# Binder substitutions against a bacterial FH2 domain-containing protein

The target is a bacterial FH2 domain-containing protein.

Target sequence: MHSFTELVNRCAIFTLKTLSDTNERTIEALQTNGATSLVKTLQMIQLQKVILAVGMFSIFEANLQEGLDCTDGFGEAKKILDNEGKTDLKECFDNLILAINVLKHGRGRSYDTLIAKANTLPFRIKLPDEFFFSEGDVSEVSTLIEVNDMFVQHCGKVINDVSRAIRQIRPEFI

Starting binder sequence: SMTKEEKIEKLLDEIIKIAKEILELDKELSSSKGNPKKSKELIAKIKALWFKLFQKTEEFVELQ

Predicted starting complex, target first:
């Protein structure tokens, strides 16, 4: 029996490895080939990394709501973390929820909150006057959060850690 | 019949379309907070498209 968190993590890691291998081959091919399909492949890879991160959180939110029988899964998860004294994990989780909101919606309250503490984050956030070079970014997949392999892995780890913390007091939680 | 290069381009376009559709569903999910029936429907669609996206990505890699 696979836990939901286990299944999501396995899917994300498998896909991320495939995307990374494809990205490396595509960059190498671009050294001798200017085909528009190669540039489009880099854009597709970057877009899929964003999808992995956003999707992991959307699916986890739904699972929290069903498993905790509530209408605000992230809110209930954070209350549980607080009650167990897991303040650092709660902060990591909350920062990623904000980052996912920025990936979906761009500038706004979540972005302003993250910018205020940008130096403390384990991921890069694009400042108002900043460009940063992202893999395969030629305009269409520009994001305010740098989504690289480490960001996606961090999302998976934090979700697994939160799920594990919940199971310590709710052993039936998936 | 399609050439290999035409198959690759069509598959790339299809993958990008699926990925963009997933993002739009995720945005819609954010707006559907407080509507459990709508949220469950959106999550089911997202999961189905994730599976399809993974299958298409593997097909793309094998065609390379």
């Amino acid at each position: 029996m696979h836990s939901f968190t286990e299944l999501v993590n396995r899917c994300a890691i498998f896909t991320l490895k495939t995307l990374s291998d494809t990205n490396e081959r595509t960059i190498e091919a671009l050294q001798t080939n200017g085909a528009t399909s190669l540039v489009k492949t880099l854009q597709m890879i970057q877009l899929q990394k964003v999808i992995l991160a956003v999707g992991m959180f959307s699916i986890f939110e739904a699972n929290l709501q069903e498993g905790l029988d509530c209408t605000d899964g992230f809110g209930e998860a954070k209350k549980i973390l607080d009650n167990e004294g897991k303040t650092d994990l709660k902060e990591c989780f909350d920062n990623l929820i904000l980052a996912i909101n920025v990936l979906k919606h761009g500038r706004g309250r979540s972005y302003d909150t993250l910018i205020a503490k940008a130096n403390t984050l384990p991921f890069r956030i694009k400042l108002p006057d900043e460009f940063f070079f992202s893999e395969g970014d030629v305009s269409e997949v520009s994001t305010l959060i740098e989504v690289n392999d480490m960001f996606v892995q961090h999302c998976g780890k934090v979700i697994n850690d939160v799920s594990r913390a919940i199971r310590q007091i709710r052993p039936e939680f998936i | 019949s399609m050439t290999k290069e035409e198959k690759i381009e069509k598959l790339l376009d299809e993958i990008i379309k699926i990925a963009k559709e997933i993002l739009e569903l995720d945005k819609e999910l954010s707006s559907s907070k407080g509507n459990p029936k709508k949220s469950k429907e959106l999550i089911a669609k997202i999961k189905a498209l994730w599976f399809k996206l993974f299958q298409k990505t593997e097909e793309f890699v094998e065609l390379q």

All structures and binding outcomes here are computed predictions rather than measurements.

## L53V

In the starting design, which serves as the first reference, L53 on the binder's second helix rests against target Q48. Carrying L53V, the binder is predicted to bind better, and this variant becomes the reference.

Valine keeps the Q48 contact, while the first helix gains packing: binder E9 against target K40, I15 against Q48, and K20 against L47. Binder D26 loses its contact with target K104. The shorter side chain may let the helices settle more snugly.

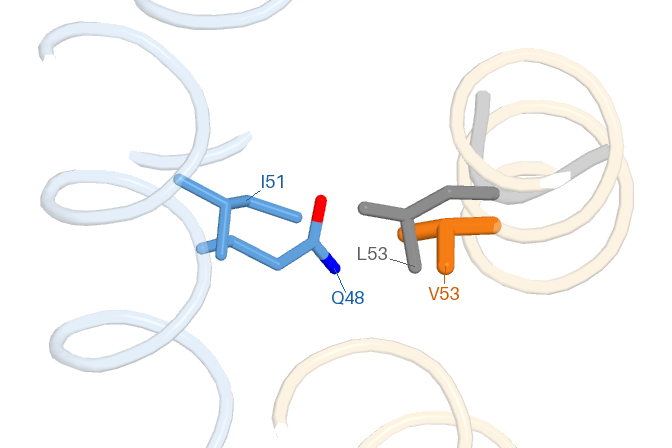
L53V beside target Q48 and I51, with the old side chain gray, the new one orange and target residues blue. Throughout, dashed lines are the polar contacts of just the one model drawn; only those that persist from model to model count as bonds in the text.

## K20E and L23V

On the first helix, binder K20 lies against target L47, and binder L23 against target V50 and I51. The change to K20E and L23V seems to hurt predicted binding badly, so the reference stands.

Glutamate only grazes L47, and valine scarcely reaches I51. Both side chains are shorter than those they replace and probably leave this hydrophobic patch poorly covered, although their effects cannot be separated.

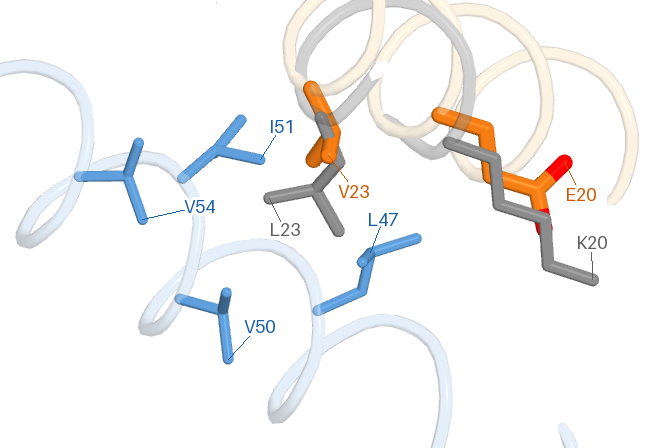
K20E and L23V with target L47, V50, I51 and V54.

## I15P and K47R

Binder I15 touches target M44 and Q48, while binder K47, on the second helix, leans on target I59. The prediction for the I15P and K47R variant is much poorer binding, and it is set aside.

Proline retains only M44, and arginine makes little contact with I59. Proline lacks the backbone amide hydrogen that a helix needs, so distortion of the first helix is a plausible cause, though arginine may contribute.

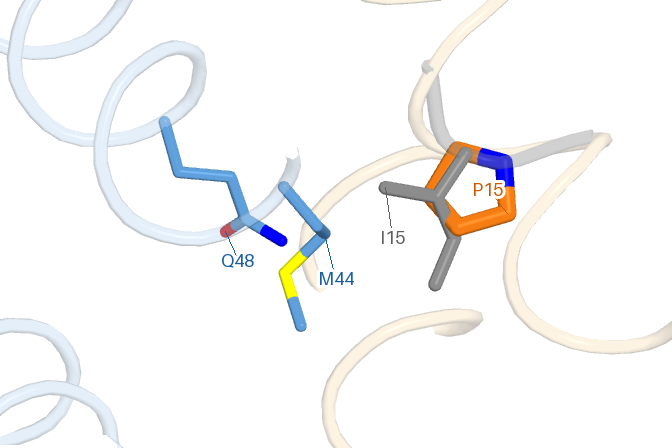
I15P with target M44 and Q48.

## A19V and K27Y

Binder A19 sits against target L47 and I51, and binder K27 against target K104. In the variant with A19V and K27Y, the modelled association is far weaker than in the reference, and neither substitution is kept.

Valine touches the same residues as alanine, and tyrosine moves to target H105. Binder I15, K20 and L23 each lose a contact. This pattern suggests that a branched side chain at 19 props the helix away from the target, but the tyrosine could also be responsible.

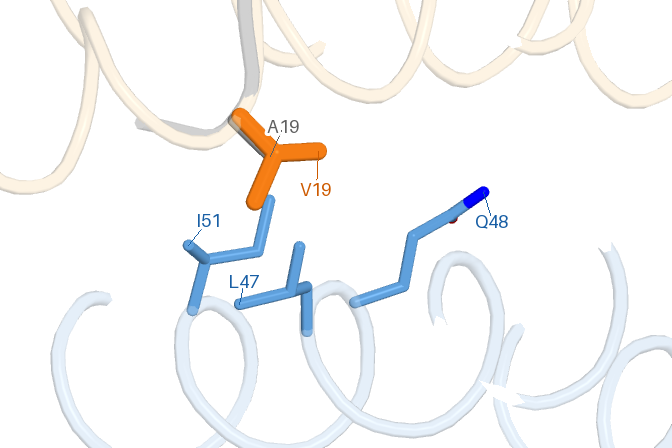
A19V with target L47, Q48 and I51.

## F60L

Near the end of the second helix, binder F60 covers target T41 and M44. With F60L, the binder is expected to bind less well than the reference, so phenylalanine stays.

Leucine loses T41 and only brushes M44. Hydrophobic character alone is evidently insufficient here, and the ring probably supplies the necessary reach and breadth.

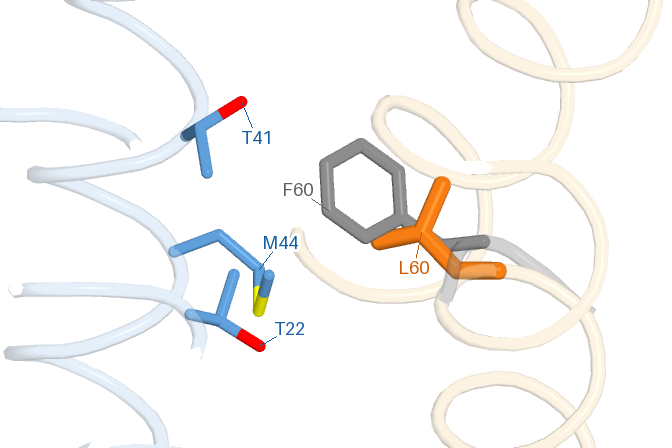
F60L with target T22, T41 and M44.

## K20Y and W50F

Binder K20 contacts target L47. Binder W50 spreads across target I51, L52, G55, M56 and I59 and donates a hydrogen bond to the I51 backbone. Introducing K20Y and W50F appears to help predicted binding, and this variant becomes the reference, with V53 retained.

Tyrosine stays on L47. Phenylalanine keeps I51, L52 and G55 but gives up the other contacts and the hydrogen bond, so the contacts alone do not explain the gain. Tyrosine may cover L47 better than flexible lysine, or the smaller ring at 50 may fit more easily. Neither substitution is tested alone.

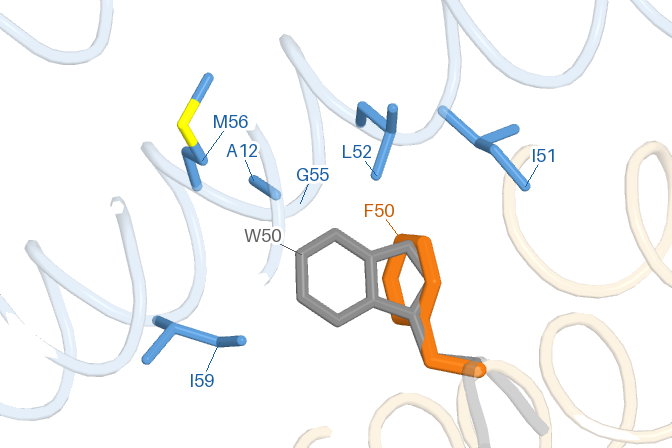
W50F with target I51, L52, G55, M56 and I59.

## E9R and I22V

Binder E9 packs against target K40 and forms a salt bridge with it, while binder I22 touches target I51. For the E9R and I22V variant, the forecast is weaker binding, and the reference is unchanged.

Arginine leaves K40 and just skims target S37, and binder L12 also loses K40. Valine still meets I51. A positive charge near the target lysine may be unfavorable, and the smaller side chain at 22 may bury less surface.

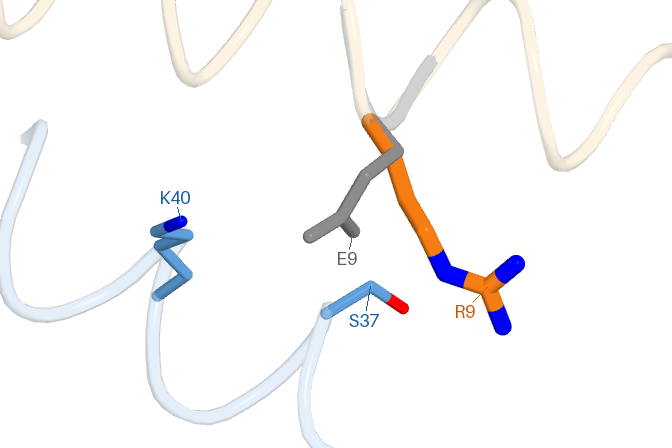
E9R with target S37 and K40.

## I15Y and I16W

Binder I15 contacts target M44 and Q48, and its neighbor I16 contacts target K40, M44 and L47. With I15Y and I16W, the computed interaction is far weaker than the reference's, and both are discarded.

No reliable bound arrangement emerges, so new contacts cannot be assigned. Two large rings probably crowd the space around M44, although either might suffice to disrupt it.

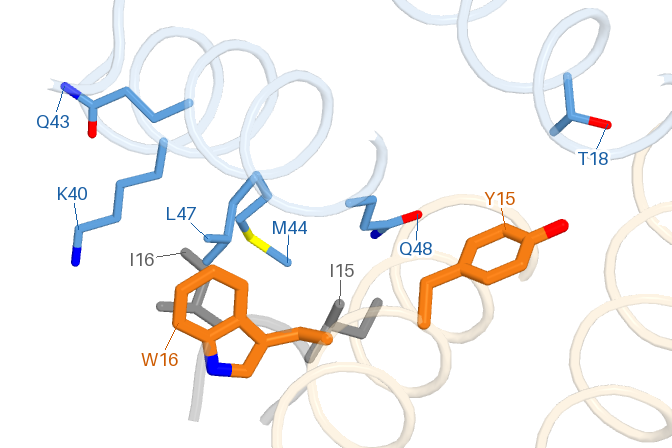
I15Y and I16W with target K40, Q43, M44, L47 and Q48.

## L12H and L23M

Binder L12 nestles among target S37, K40, T41 and M44, while binder L23 now touches target I51 and V54. Carrying L12H and L23M, the binder is predicted to bind much worse, and the reference holds.

The position of this variant on the target is too uncertain for its contacts to be read. A polar imidazole may suit the leucine's site poorly, but methionine's share of the loss is unknown.

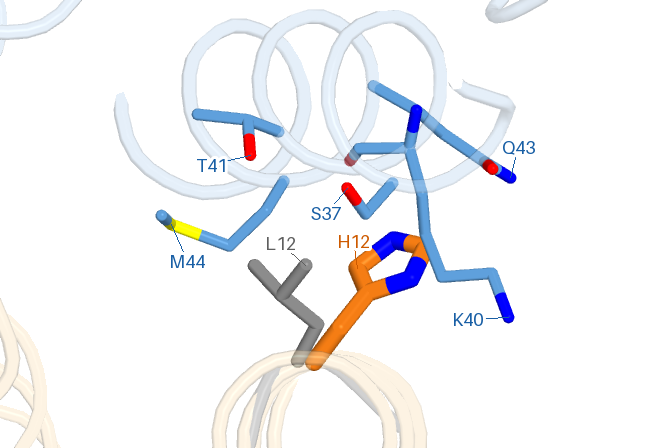
L12H, overlaid on the reference's pose, with target S37, K40, T41, Q43 and M44.

## E9H

Binder E9 is the salt-bridge partner of target K40. The E9H change seems to do little to predicted binding and is not adopted.

Histidine lies against target T36 and S37 instead. Binder E5 gains a hydrogen bond to S37, and binder D26 a salt bridge with target K104. The bridge from position 9 thus appears dispensable, perhaps because these interactions compensate.

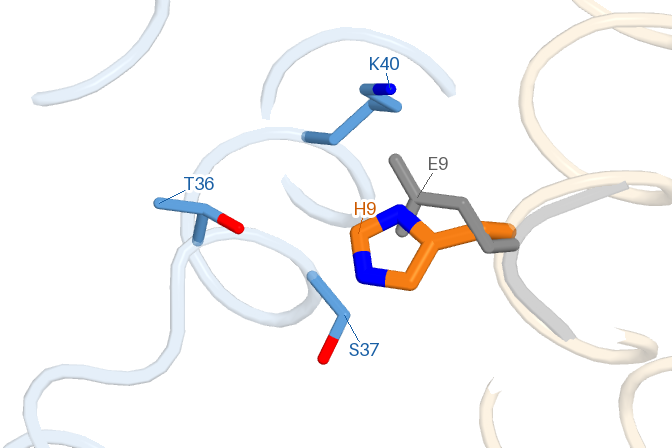
E9H with target T36, S37 and K40.

## L12Q and L23Y

Binder L12 fills the site lined by target S37, K40, T41 and M44, and binder L23 covers target I51 and V54. The L12Q and L23Y variant comes out far worse in predicted binding, so neither substitution goes forward.

Glutamine hydrogen-bonds to T41 and still touches M44. Tyrosine leaves the hydrophobic patch for target K104 and a hydrogen bond to the backbone of target L103. The new polar interactions apparently fail to repay the lost leucine packing.

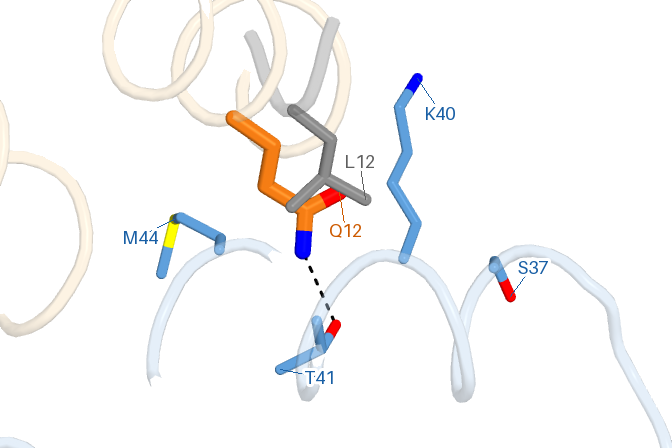
L12Q with target S37, K40, T41 and M44.

## L12M and S30M

Binder L12 contacts target S37, K40, T41 and M44, and binder S30 hydrogen-bonds to target K104. In the variant with L12M and S30M, the modelled association is weaker, and the reference remains.

M12 keeps only K40 and T41, while M30 trades the hydrogen bond for contact with target H105. The second helix also rearranges its contacts, with binder F60 losing T41. Poorer shape matching at 12 or the missing hydrogen bond could account for the decline.

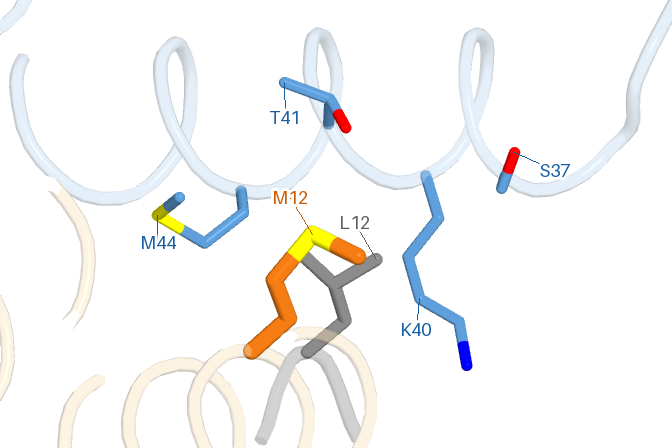
L12M with target S37, K40, T41 and M44.

## L12Q

Here L12Q is made alone, replacing the binder leucine that touches target S37, K40, T41 and M44. With this substitution, the binder is expected to bind worse, and leucine is retained.

Glutamine hydrogen-bonds to T41 and the S37 backbone and still contacts K40 and M44. Burying an amide means stripping away its water, a cost these bonds may not cover. The loss is smaller than with L12Q and L23Y together, which suggests that tyrosine at 23 carries its own penalty.

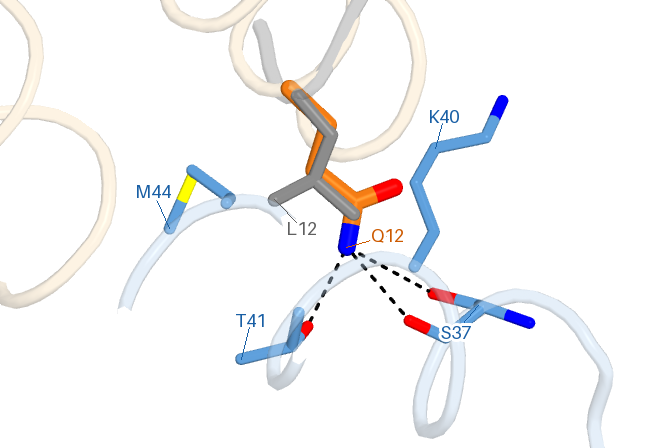
The single substitution L12Q with target S37, K40, T41 and M44.

## K27D

In the current reference, binder K27 rests against target H105. The K27D change appears to leave predicted binding about the same, and it is not carried forward.

Aspartate makes no lasting target contact, while neighboring binder D26 forms a salt bridge with target K104. Tolerance of both charge reversal and shortening suggests that position 27 is peripheral.

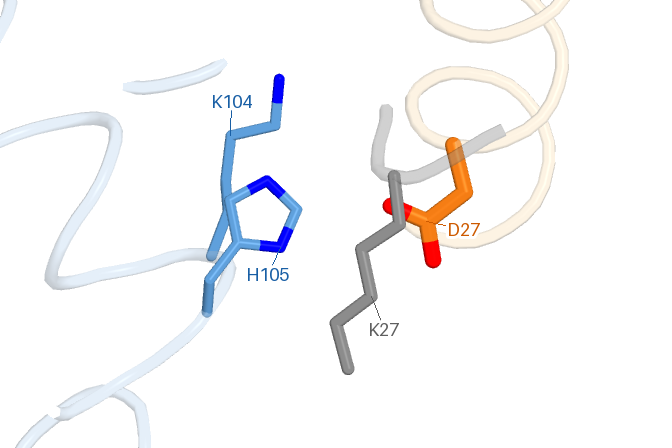
K27D with target K104 and H105.

## Y20W and L23I

Binder Y20 lies on target L47, and binder L23 on target I51 and V54. For the Y20W and L23I variant, predicted binding is roughly level with the reference, which stays in place.

Tryptophan keeps L47, while isoleucine keeps I51 but loses V54. Binder D26 and K27 gain polar interactions with target K104. Both substitutions preserve the general chemistry of their sites, which may explain the tolerance, although opposing effects could cancel.

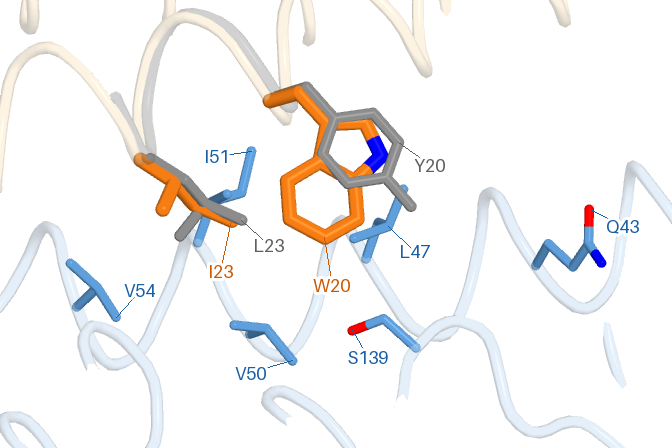
Y20W and L23I with target L47, V50, I51 and V54.

## E9D

Binder E9 engages target K40 through both packing and charge. In the E9D variant, the computed interaction is about as strong as in the reference, so glutamate stays.

Aspartate preserves the salt bridge without the packing. As with histidine, the result suggests that close packing on K40 from this position matters little.

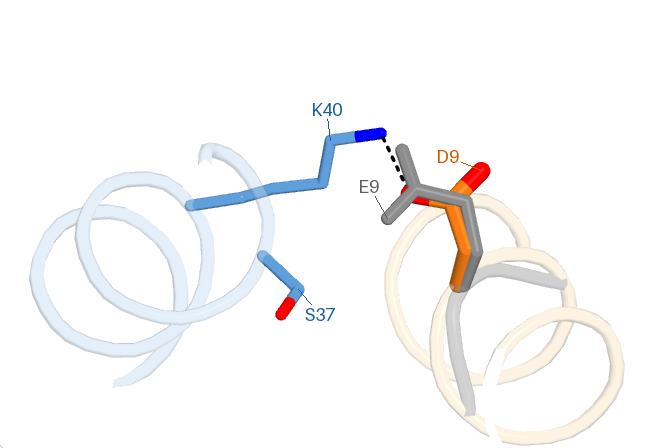
E9D with target S37 and K40.

## K27E and F60L

Binder K27 touches target H105, and binder F60 spans target T41 and M44. Carrying K27E and F60L, the binder is predicted to bind worse, and the pair is not kept.

Glutamate makes only marginal contact with H105, as does leucine with M44. Because F60L alone lowers predicted binding and an acidic residue at 27 is tolerated in K27D, the missing ring is the likelier cause.

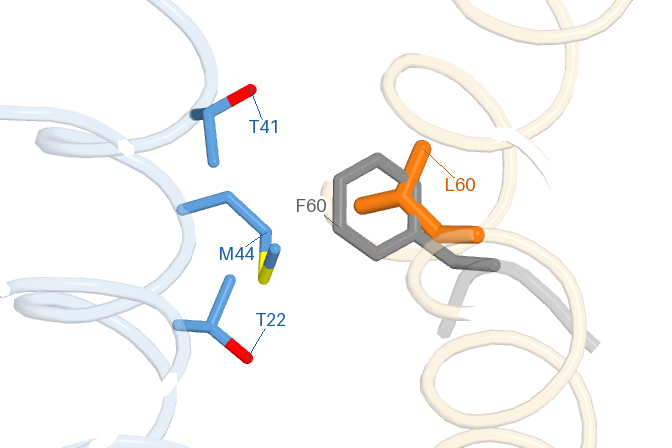
F60L with target T22, T41 and M44.

## The resulting design

The best design carries K20Y, W50F and L53V. It is predicted to bind better than the starting design, with a confidently modelled interface.

Final binder sequence: SMTKEEKIEKLLDEIIKIAYEILELDKELSSSKGNPKKSKELIAKIKALFFKVFQKTEEFVELQ

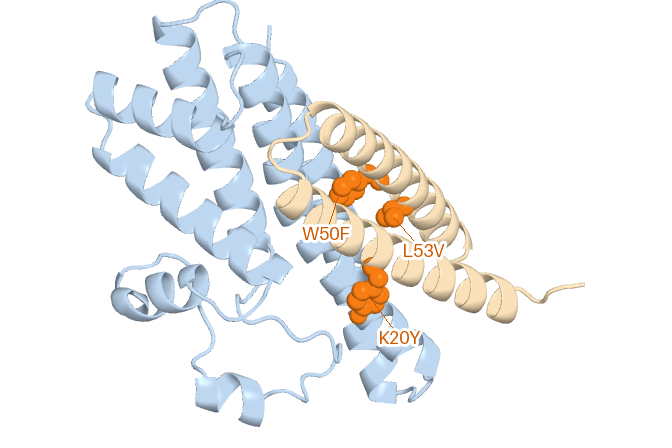
The final complex, with the target pale blue, the binder pale orange and the side chains that differ from the start as orange spheres.

## What the target asks of a binder

The predictions favor two helices that closely cover the largely hydrophobic target surface running from T41 and M44 through L47 and I51 to V54. The clearest preferences, each supported by a single substitution, are for binder leucine at 12 over glutamine, phenylalanine at 60 over leucine, and valine at 53 over leucine.

Paired substitutions give less certain guidance. They favor keeping binder isoleucines at 15, 16 and 22, a small alanine at 19, and leucine or isoleucine at 23. An aromatic residue at 20, facing target L47, does well alongside phenylalanine at 50, facing target I51, L52 and G55.

Binder positions 9 and 27 are more permissive: the former accepts glutamate, aspartate or histidine, and the latter lysine or aspartate. The model also retains polar links from binder D13 to target K40, D26 to S58, S30 to K104 and T57 to Q48, though none is tested in isolation.

The predictions argue against proline within the first helix, large rings at 15 and 16 together, tyrosine at 23, and probably arginine at 9. They also discourage exchanging a well-fitted hydrophobic side chain for a polar one merely to add hydrogen bonds.